Interviewer: A lone cysteine sits in a largely helical patch of our target, a STAS domain-containing protein from Paraburkholderia.

The target sequence is: MAHRDVLSTTLEHRGDALVVTLAGRLDSSVAEKFHQMLRDAIVPTVRRLVIDFNGLDYINSAGLRIVLMVGKQIHGAEGRVIFVGLHGIVEEVFGTCGFLIIFDTAPSLEAALGAP

The starting binder, an antibody Fv, is: VH: DVQLQESGPSLVKPSQTLSLTCSVTGDPIEDDLWSWIRKFPGNRLEYMGFVDLLNDAYYNPSLKSRISITRDTSKNQYYLDLNSVTTEDTATYYCANGSQYYWGQGTLVTVSA VL: DIVLTQSPATLSVTPGNSVSLSCRASQSVGKKLHWYQQKSHESPRLLIKYAKRRQSGIPSRFSGSGSGTDFTLSINSVETEDFGMYFCQQIKNGTGTFGGGTKLEIK

The two are predicted to dock like this:
Amino acid sequence: MAHRDVLSTTLEHRGDALVVTLAGRLDSSVAEKFHQMLRDAIVPTVRRLVIDFNGLDYINSAGLRIVLMVGKQIHGAEGRVIFVGLHGIVEEVFGTCGFLIIFDTAPSLEAALGAP
Amino acid sequence: DVQLQESGPSLVKPSQTLSLTCSVTGDPIEDDLWSWIRKFPGNRLEYMGFVDLLNDAYYNPSLKSRISITRDTSKNQYYLDLNSVTTEDTATYYCANGSQYYWGQGTLVTVSA
Amino acid sequence: DIVLTQSPATLSVTPGNSVSLSCRASQSVGKKLHWYQQKSHESPRLLIKYAKRRQSGIPSRFSGSGSGTDFTLSINSVETEDFGMYFCQQIKNGTGTFGGGTKLEIK
Repeated sequence: MAHRDVLSTTLEHRGDALVVTLAGRLDSSVAEKFHQMLRDAIVPTVRRLVIDFNGLDYINSAGLRIVLMVGKQIHGAEGRVIFVGLHGIVEEVFGTCGFLIIFDTAPSLEAALGAP
Repeated sequence: DVQLQESGPSLVKPSQTLSLTCSVTGDPIEDDLWSWIRKFPGNRLEYMGFVDLLNDAYYNPSLKSRISITRDTSKNQYYLDLNSVTTEDTATYYCANGSQYYWGQGTLVTVSA
Repeated sequence: DIVLTQSPATLSVTPGNSVSLSCRASQSVGKKLHWYQQKSHESPRLLIKYAKRRQSGIPSRFSGSGSGTDFTLSINSVETEDFGMYFCQQIKNGTGTFGGGTKLEIK
């Protein structure tokens, strides 16, 4: 049952971008599964990782570590990482934990995918 | 509850390296980001940098290659090294967590001959 | 560099009156601005996050407003424990710039 999952993750390849859409909570109980899904989806042609946080209401250190590891993997391949839809406690954590210094944000998914 | 405490010398001579330790209790250091901030005489605050969850450090460009922030998860501590200090580095030094909600009490370091 | 200019530098107020403190950024920081209080011989205390979000445990007499380049911290009915320094900080980029501060003192 989808409603019993703490985290719902949708992956979509759009050209050279991987769009990851999150809903629910990204915590220790789902972190390993989430990381494995991303490892499987990040193929050599992925040059842009876009993570849509509009549906995510909670993240802890385990989730933060996964986002950071995957983001740095993309950066190491000279790709870009862009966050969309940060809000509430997740936005606070990303801002105060330095993620917004390390990674980019965009005001919308369209902006993350198309702008320049 | 998370608690942070700065320790190190209160007096450092010009051209030496200023080395400070932040001891953390109540949270594993590997589970957060950890910062150094300093306050100069005259109440000016400067954000110095942080170390992230993967042990990578990010520094204020004004400090360039003089600064090093490192951590030791076995001791639950993180460190500031500031090289080639001058009297302009005289300040109260604070450690803080990534949200800047938890702060140490601060330690005054005077750089003087 | 993003420069934050706080005004006034010193603000004298009689307890019970209300005040507003200004922070202006040299370029837009959106809502990525925090406010801190620092009393003598104490560490900074986070008051307001993201321009207007009051940190847990902060009295409701503190409020923040603004976006872009112009930000205000308001203190309704100042109490004696409120005297001290107030700083804004931009969190848009890695310099993490603080303003020069406003000293709130008893009139």

How should we read the comparisons?

Designer: Every structure and outcome is computed from a model of the interface, not measured. Each design is compared with the best so far, the working design. Numbering runs sequentially along each chain, without an antibody scheme.

Interviewer: Heavy-chain Leu54 rests against target Arg65, Leu68 and Met69, while light-chain Lys32 grazes target Leu100 and Thr105. What do heavy-chain Leu54Asp and light-chain Lys32Leu do together?

Designer: Predicted binding is far weaker, and no reliable pose emerges. Putting a charge against leucine and methionine is plausibly costly, but either substitution could be responsible.

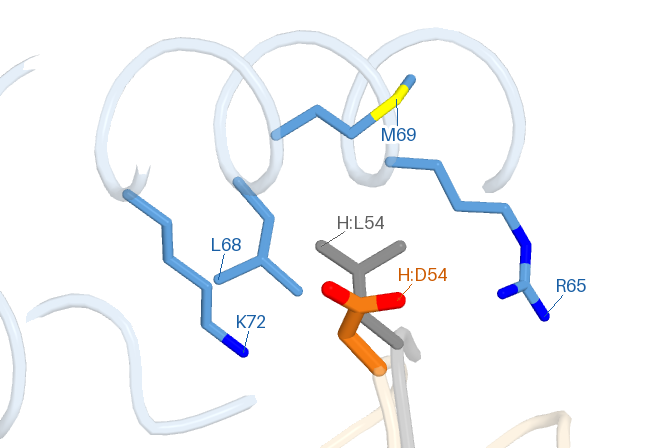
Heavy-chain Leu54Asp, with the old side chain gray, the new one orange, and target Arg65, Leu68, Met69 and Lys72 blue. Each close-up shows one of several predicted models, with close polar atoms joined by dashes; the text follows the consensus of the predictions, so the two can differ.

Interviewer: Heavy-chain Asp52 touches target Leu68 and forms a salt bridge with Lys72. What about Asp52Asn?

Designer: It comes out far behind in the prediction, with the binder's placement uncertain. Asparagine is similar in size but neutral, which suggests the charge matters.

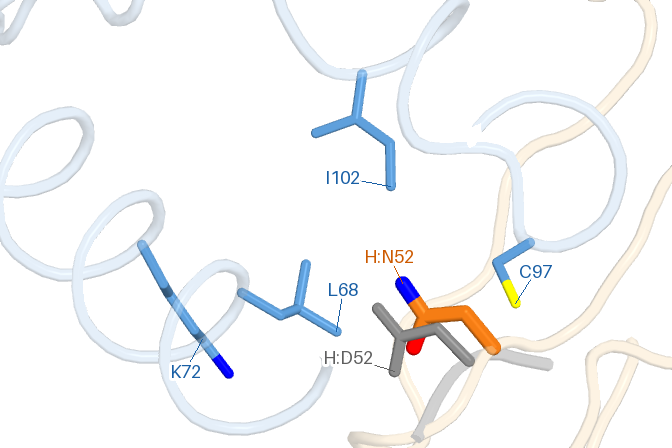
Heavy-chain Asp52Asn beside target Leu68, Lys72, Cys97 and Ile102.

Interviewer: And heavy-chain Gly98Gln, where the glycine just brushes target Thr96?

Designer: Predicted binding is weaker. There is no dependable pose to inspect, but the loop may need glycine's small size or backbone freedom.

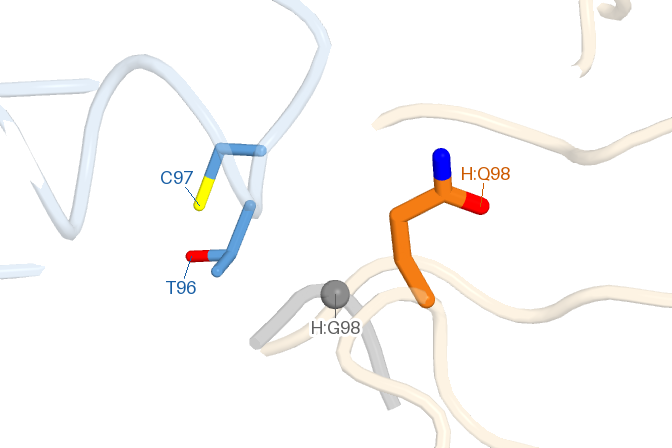
Heavy-chain Gly98Gln near target Thr96 and Cys97.

Interviewer: Heavy-chain Leu53 lies against target Leu64 and Leu68. How does Leu53Thr fare?

Designer: The prediction puts it far behind and settles on no clear arrangement. Threonine is probably too short and polar for those leucines.

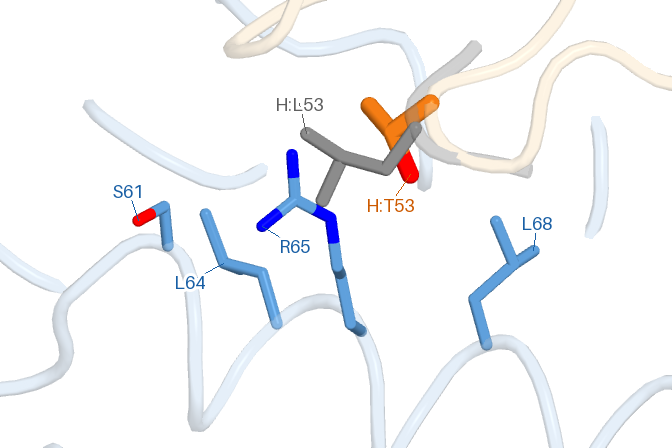
Heavy-chain Leu53Thr with target Ser61, Leu64, Arg65 and Leu68.

Interviewer: Suppose heavy-chain Asp52Tyr and Gly98Phe come together, replacing the partner of target Lys72 and the glycine near target Thr96?

Designer: Predicted binding is much weaker, without a trustworthy pose. Lost charge and added bulk could both contribute.

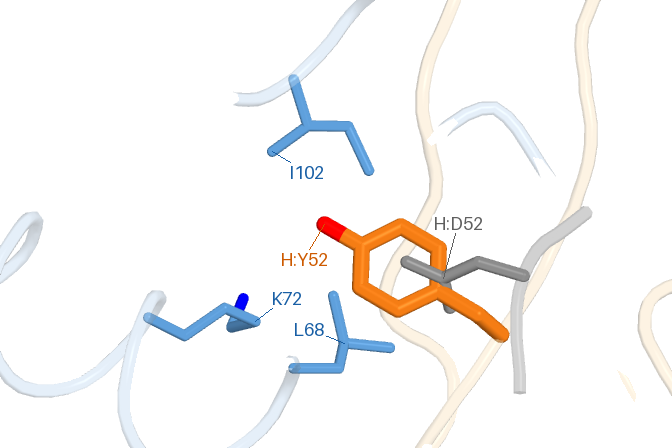
Heavy-chain Asp52Tyr beside target Leu68, Lys72 and Ile102.

Interviewer: Heavy-chain Asp32 scarcely reaches target Cys97, and light-chain Arg53 pairs with target Glu91. What follows from heavy-chain Asp32Asn with light-chain Arg53Lys?

Designer: Predicted binding is far stronger, and both enter the working design. The lysine keeps the salt bridge, the asparagine settles against target Cys97, and heavy-chain Leu33 gains contact with target Gly98 and Phe99. A neutral amide may suit this nonpolar patch better than an acid, though neither substitution is tested alone.

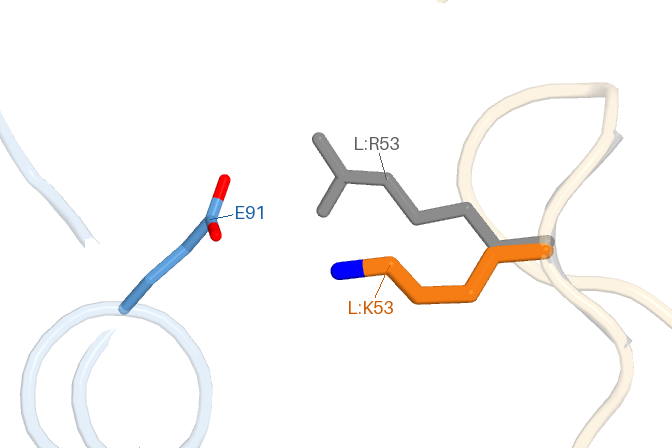
Light-chain Arg53Lys near target Glu91, with the old binder laid onto the new pose.

Interviewer: Light-chain Gly94 skims target Ile101. What does Gly94Tyr do?

Designer: Predicted binding is about the same, so glycine stays. The ring finds no consistent partner on the target, which may be why.

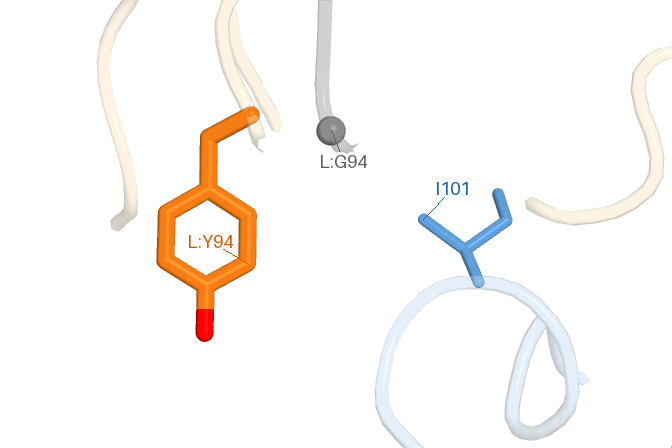
Light-chain Gly94Tyr near target Ile101.

Interviewer: Heavy-chain Phe50 leans on target Ile102, and heavy-chain Asp52 meets target Leu68 and Lys72. How about Phe50Tyr with Asp52Asn?

Designer: That pair falls far behind in the prediction. The tyrosine hardly reaches target Ile102, and the asparagine keeps Leu68 but loses the salt bridge. Heavy-chain Leu33 and Leu54 also lose target Phe99 and Lys72, respectively. Given its earlier result, Asp52Asn could account for the drop, leaving the tyrosine's share unknown.

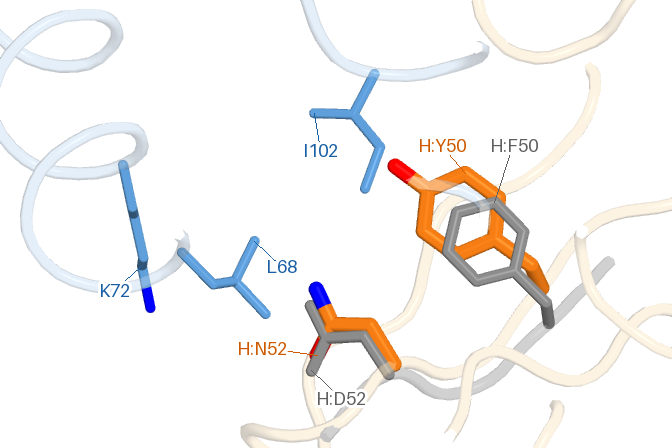
Heavy-chain Asp52Asn and Phe50Tyr with target Leu68, Lys72 and Ile102.

Interviewer: Heavy-chain Ser99 sits against target Thr96, and their backbones share a hydrogen bond. What happens with Ser99Gly?

Designer: It comes out far ahead in the prediction and joins the working design. The backbone bond survives, heavy-chain Leu53 gains packing against target Leu68 and Phe99, and heavy-chain Tyr101 reaches target Gly95. Removing the side chain may let the surrounding loops seat more closely.

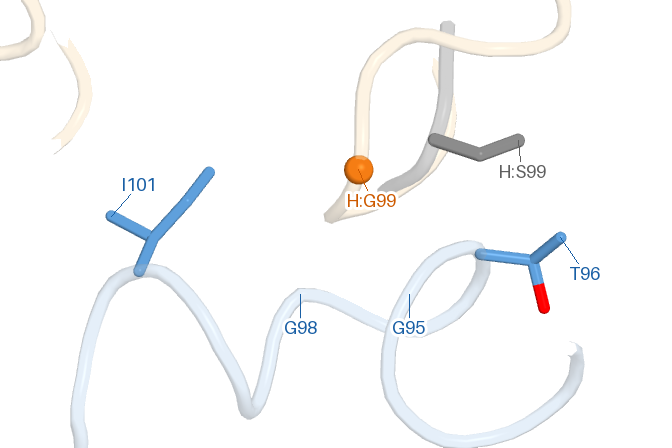
Heavy-chain Ser99Gly beside target Gly95, Thr96, Gly98 and Ile101.

Interviewer: Heavy-chain Asn32 now rests on target Cys97. And Asn32Ile?

Designer: Predicted binding is far weaker. Isoleucine contacts target Leu64, Cys97 and Phe99, and some packing appears elsewhere. However, heavy-chain Glu30 loses its backbone hydrogen bond to target Arg65, and heavy-chain Asp31 loses its bond and packing with target Ser61. The branched side chain may win nonpolar contact by displacing its polar neighbours.

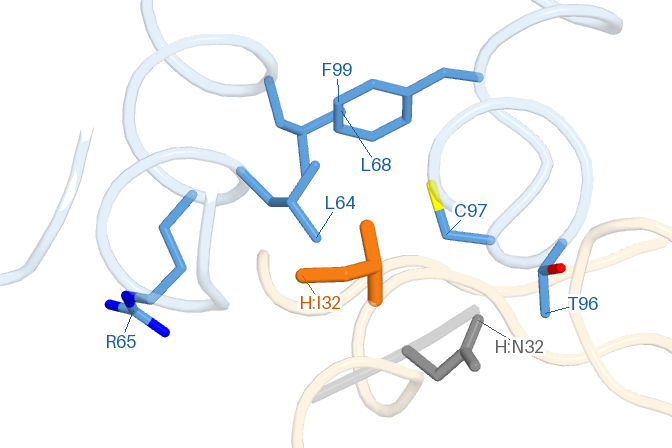
Heavy-chain Asn32Ile among target Leu64, Arg65, Cys97 and Phe99.

Interviewer: In this working design, light-chain Gly94 has no persistent target contact. How does Gly94Tyr fare here?

Designer: It draws about level in the prediction and is not kept. Tyrosine grazes target Ile101, and light-chain Lys32 gains a hydrogen bond to the backbone of target Leu100, apparently to little effect.

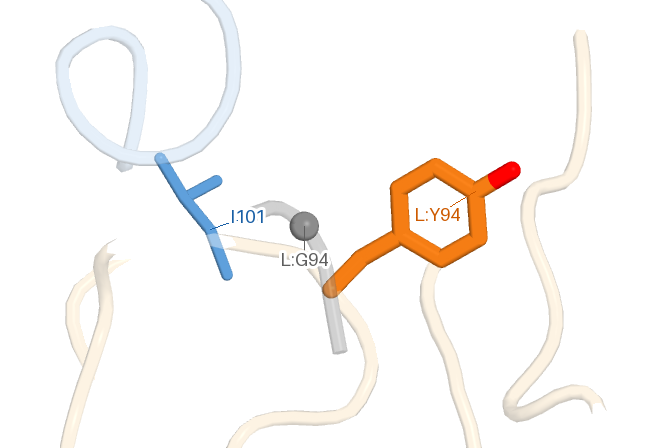
Light-chain Gly94Tyr beside target Ile101.

Interviewer: Heavy-chain Gly98 lightly touches target Thr96, Cys97, Gly98 and Ile101. What about heavy-chain Gly98Ala?

Designer: The prediction places it behind. Those light contacts persist, while heavy-chain Leu33 loses target Ile102. The contacts explain little, but as with glutamine, a side chain may disturb the loop's fit.

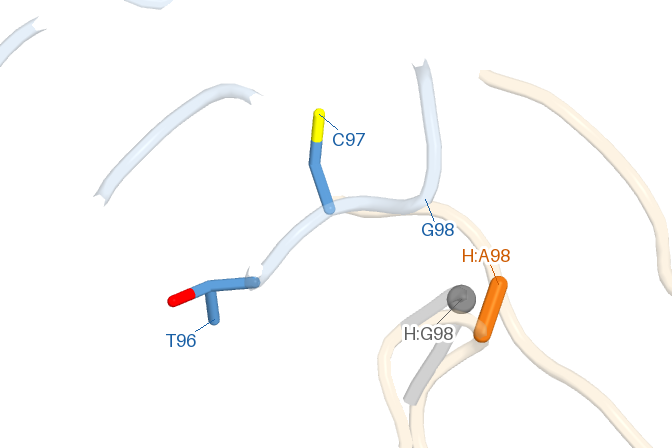
Heavy-chain Gly98Ala with target Thr96, Cys97 and Gly98.

Interviewer: Heavy-chain Leu33 presses against target Cys97, Phe99 and Ile102, whereas light-chain Gly96 has no regular contact. What comes of heavy-chain Leu33Gly plus light-chain Gly96Val?

Designer: Predicted binding is stronger, and both are carried forward. The new glycine only brushes target Thr96 and Cys97, while the valine meets target Ile101. Heavy-chain Asn32 gains a hydrogen bond to the backbone of target Cys97, heavy-chain Tyr58 picks up target Ile102, and heavy-chain Leu53 trades target Leu68 and Phe99 for Cys97. Shifting bulk between the chains may improve the fit, but the credit belongs to the pair.

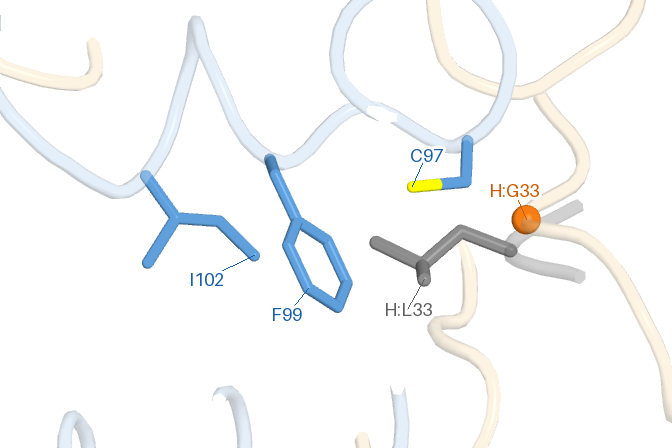
Heavy-chain Leu33Gly near target Cys97, Phe99 and Ile102.

Interviewer: Heavy-chain Glu30 hydrogen-bonds through its backbone to target Arg65. What does Glu30Ser do?

Designer: Predicted binding is essentially unchanged, and glutamate stays. Serine makes the same backbone bond, so the side chain probably matters little.

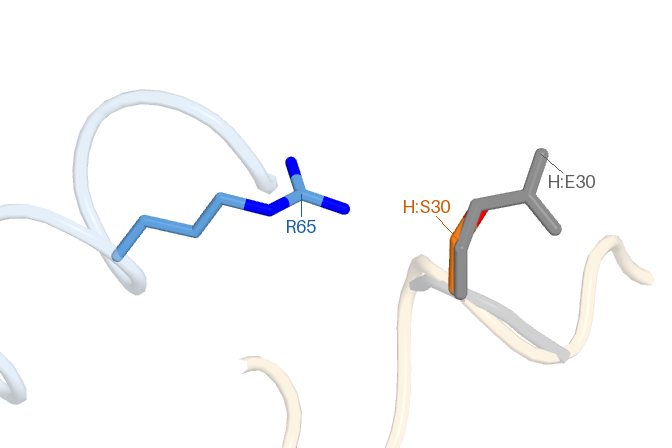
Heavy-chain Glu30Ser beside target Arg65.

Interviewer: Heavy-chain Gly98 and Gly99 now both bond backbone to backbone with target Thr96. How do Gly98Asp and Gly99Ala fare together?

Designer: They come out far behind in the prediction. Alanine touches target Thr96, aspartate finds no stable partner, and both backbone bonds disappear. Heavy-chain Asn97 also loses its bond to target Thr96, and heavy-chain Asn32 leaves target Cys97, although heavy-chain Phe50 gains target Ile101. Side chains here likely obstruct the backbone's close approach, consistent with the single substitutions at both positions.

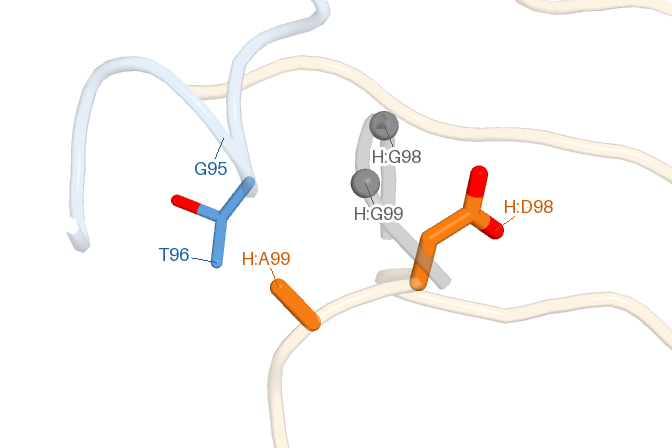
Heavy-chain Gly99Ala and Gly98Asp near target Gly95 and Thr96, with the old binder laid onto the new pose.

Interviewer: Heavy-chain Tyr102 makes only glancing contact with target Thr96. And Tyr102Arg?

Designer: The prediction is roughly a tie, so tyrosine remains. Arginine holds no lasting target contact. Light-chain Gln55 gains a hydrogen bond to target Glu92, while heavy-chain Asn97 and light-chain Lys32 lose theirs to the target backbone. The contacts do not show why this evens out.

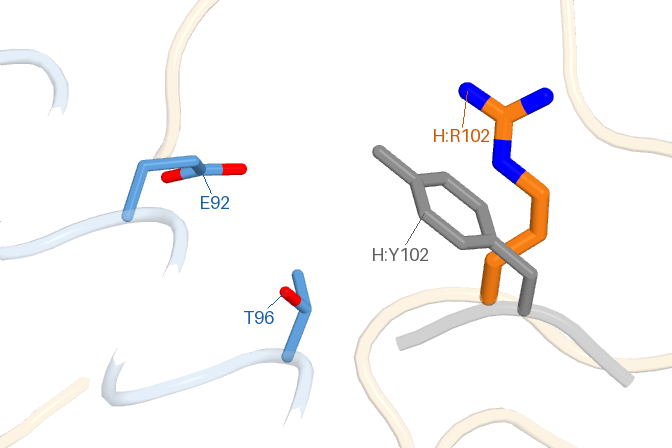
Heavy-chain Tyr102Arg with target Glu92 and Thr96.

Interviewer: Light-chain Gly94 now shares a backbone hydrogen bond with target Ile101. What about Gly94Leu?

Designer: Predicted binding hardly moves, and the working design stands. Leucine lies against target Ile101 and Ile102, perhaps making up for the backbone bond it loses.

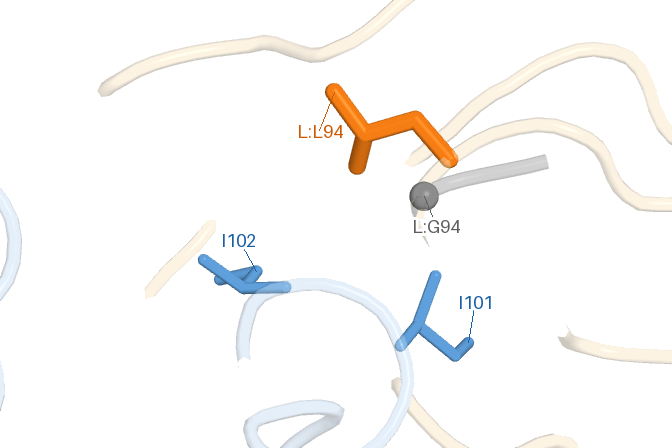
Light-chain Gly94Leu beside target Ile101 and Ile102.

Interviewer: Which design leads overall?

Designer: The one carrying heavy-chain Asp32Asn, Leu33Gly and Ser99Gly with light-chain Arg53Lys and Gly96Val. Its predicted binding is far stronger than the starting design's, and its interface is modelled with confidence.

Its sequence is: VH: DVQLQESGPSLVKPSQTLSLTCSVTGDPIEDNGWSWIRKFPGNRLEYMGFVDLLNDAYYNPSLKSRISITRDTSKNQYYLDLNSVTTEDTATYYCANGGQYYWGQGTLVTVSA VL: DIVLTQSPATLSVTPGNSVSLSCRASQSVGKKLHWYQQKSHESPRLLIKYAKKRQSGIPSRFSGSGSGTDFTLSINSVETEDFGMYFCQQIKNGTVTFGGGTKLEIK

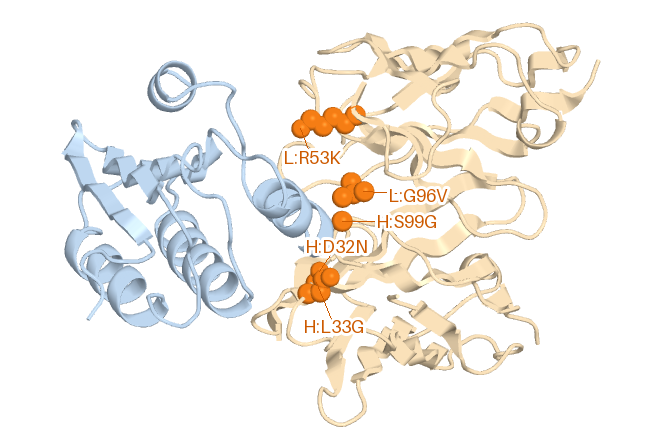
The whole final complex, with the target pale blue, the binder pale orange, and side chains that differ from the start as orange spheres.

Interviewer: What does this target want from a binder?

Designer: The predictions favor nonpolar packing bordered by matched charges. Heavy-chain Leu53 and Leu54 cover target Leu64, Leu68 and Met69. Heavy-chain Phe50 and Tyr58 meet target Ile102, and light-chain Ile91 and Val96 meet target Ile101. Around them, heavy-chain Asp31 pairs with target Arg65, and heavy-chain Asp52 and Asp56 with target Lys72. Light-chain Lys32, Lys49 and Lys53 answer target Asp104, Glu92 and Glu91, respectively.

Near target Thr96 and Cys97, they favor hydrogen bonds to the target backbone, made by glycines at heavy-chain 98 and 99 and asparagines at heavy-chain 32 and 97. Glycine at heavy-chain 33 is favored together with light-chain Val96. Heavy-chain 30 and 102 and light-chain 94 tolerate the substitutions tried, without clear gain.

The predictions argue against neutralizing heavy-chain Asp52, making heavy-chain Leu53 small and polar, placing isoleucine at heavy-chain 32, or adding side chains at heavy-chain 98 and 99.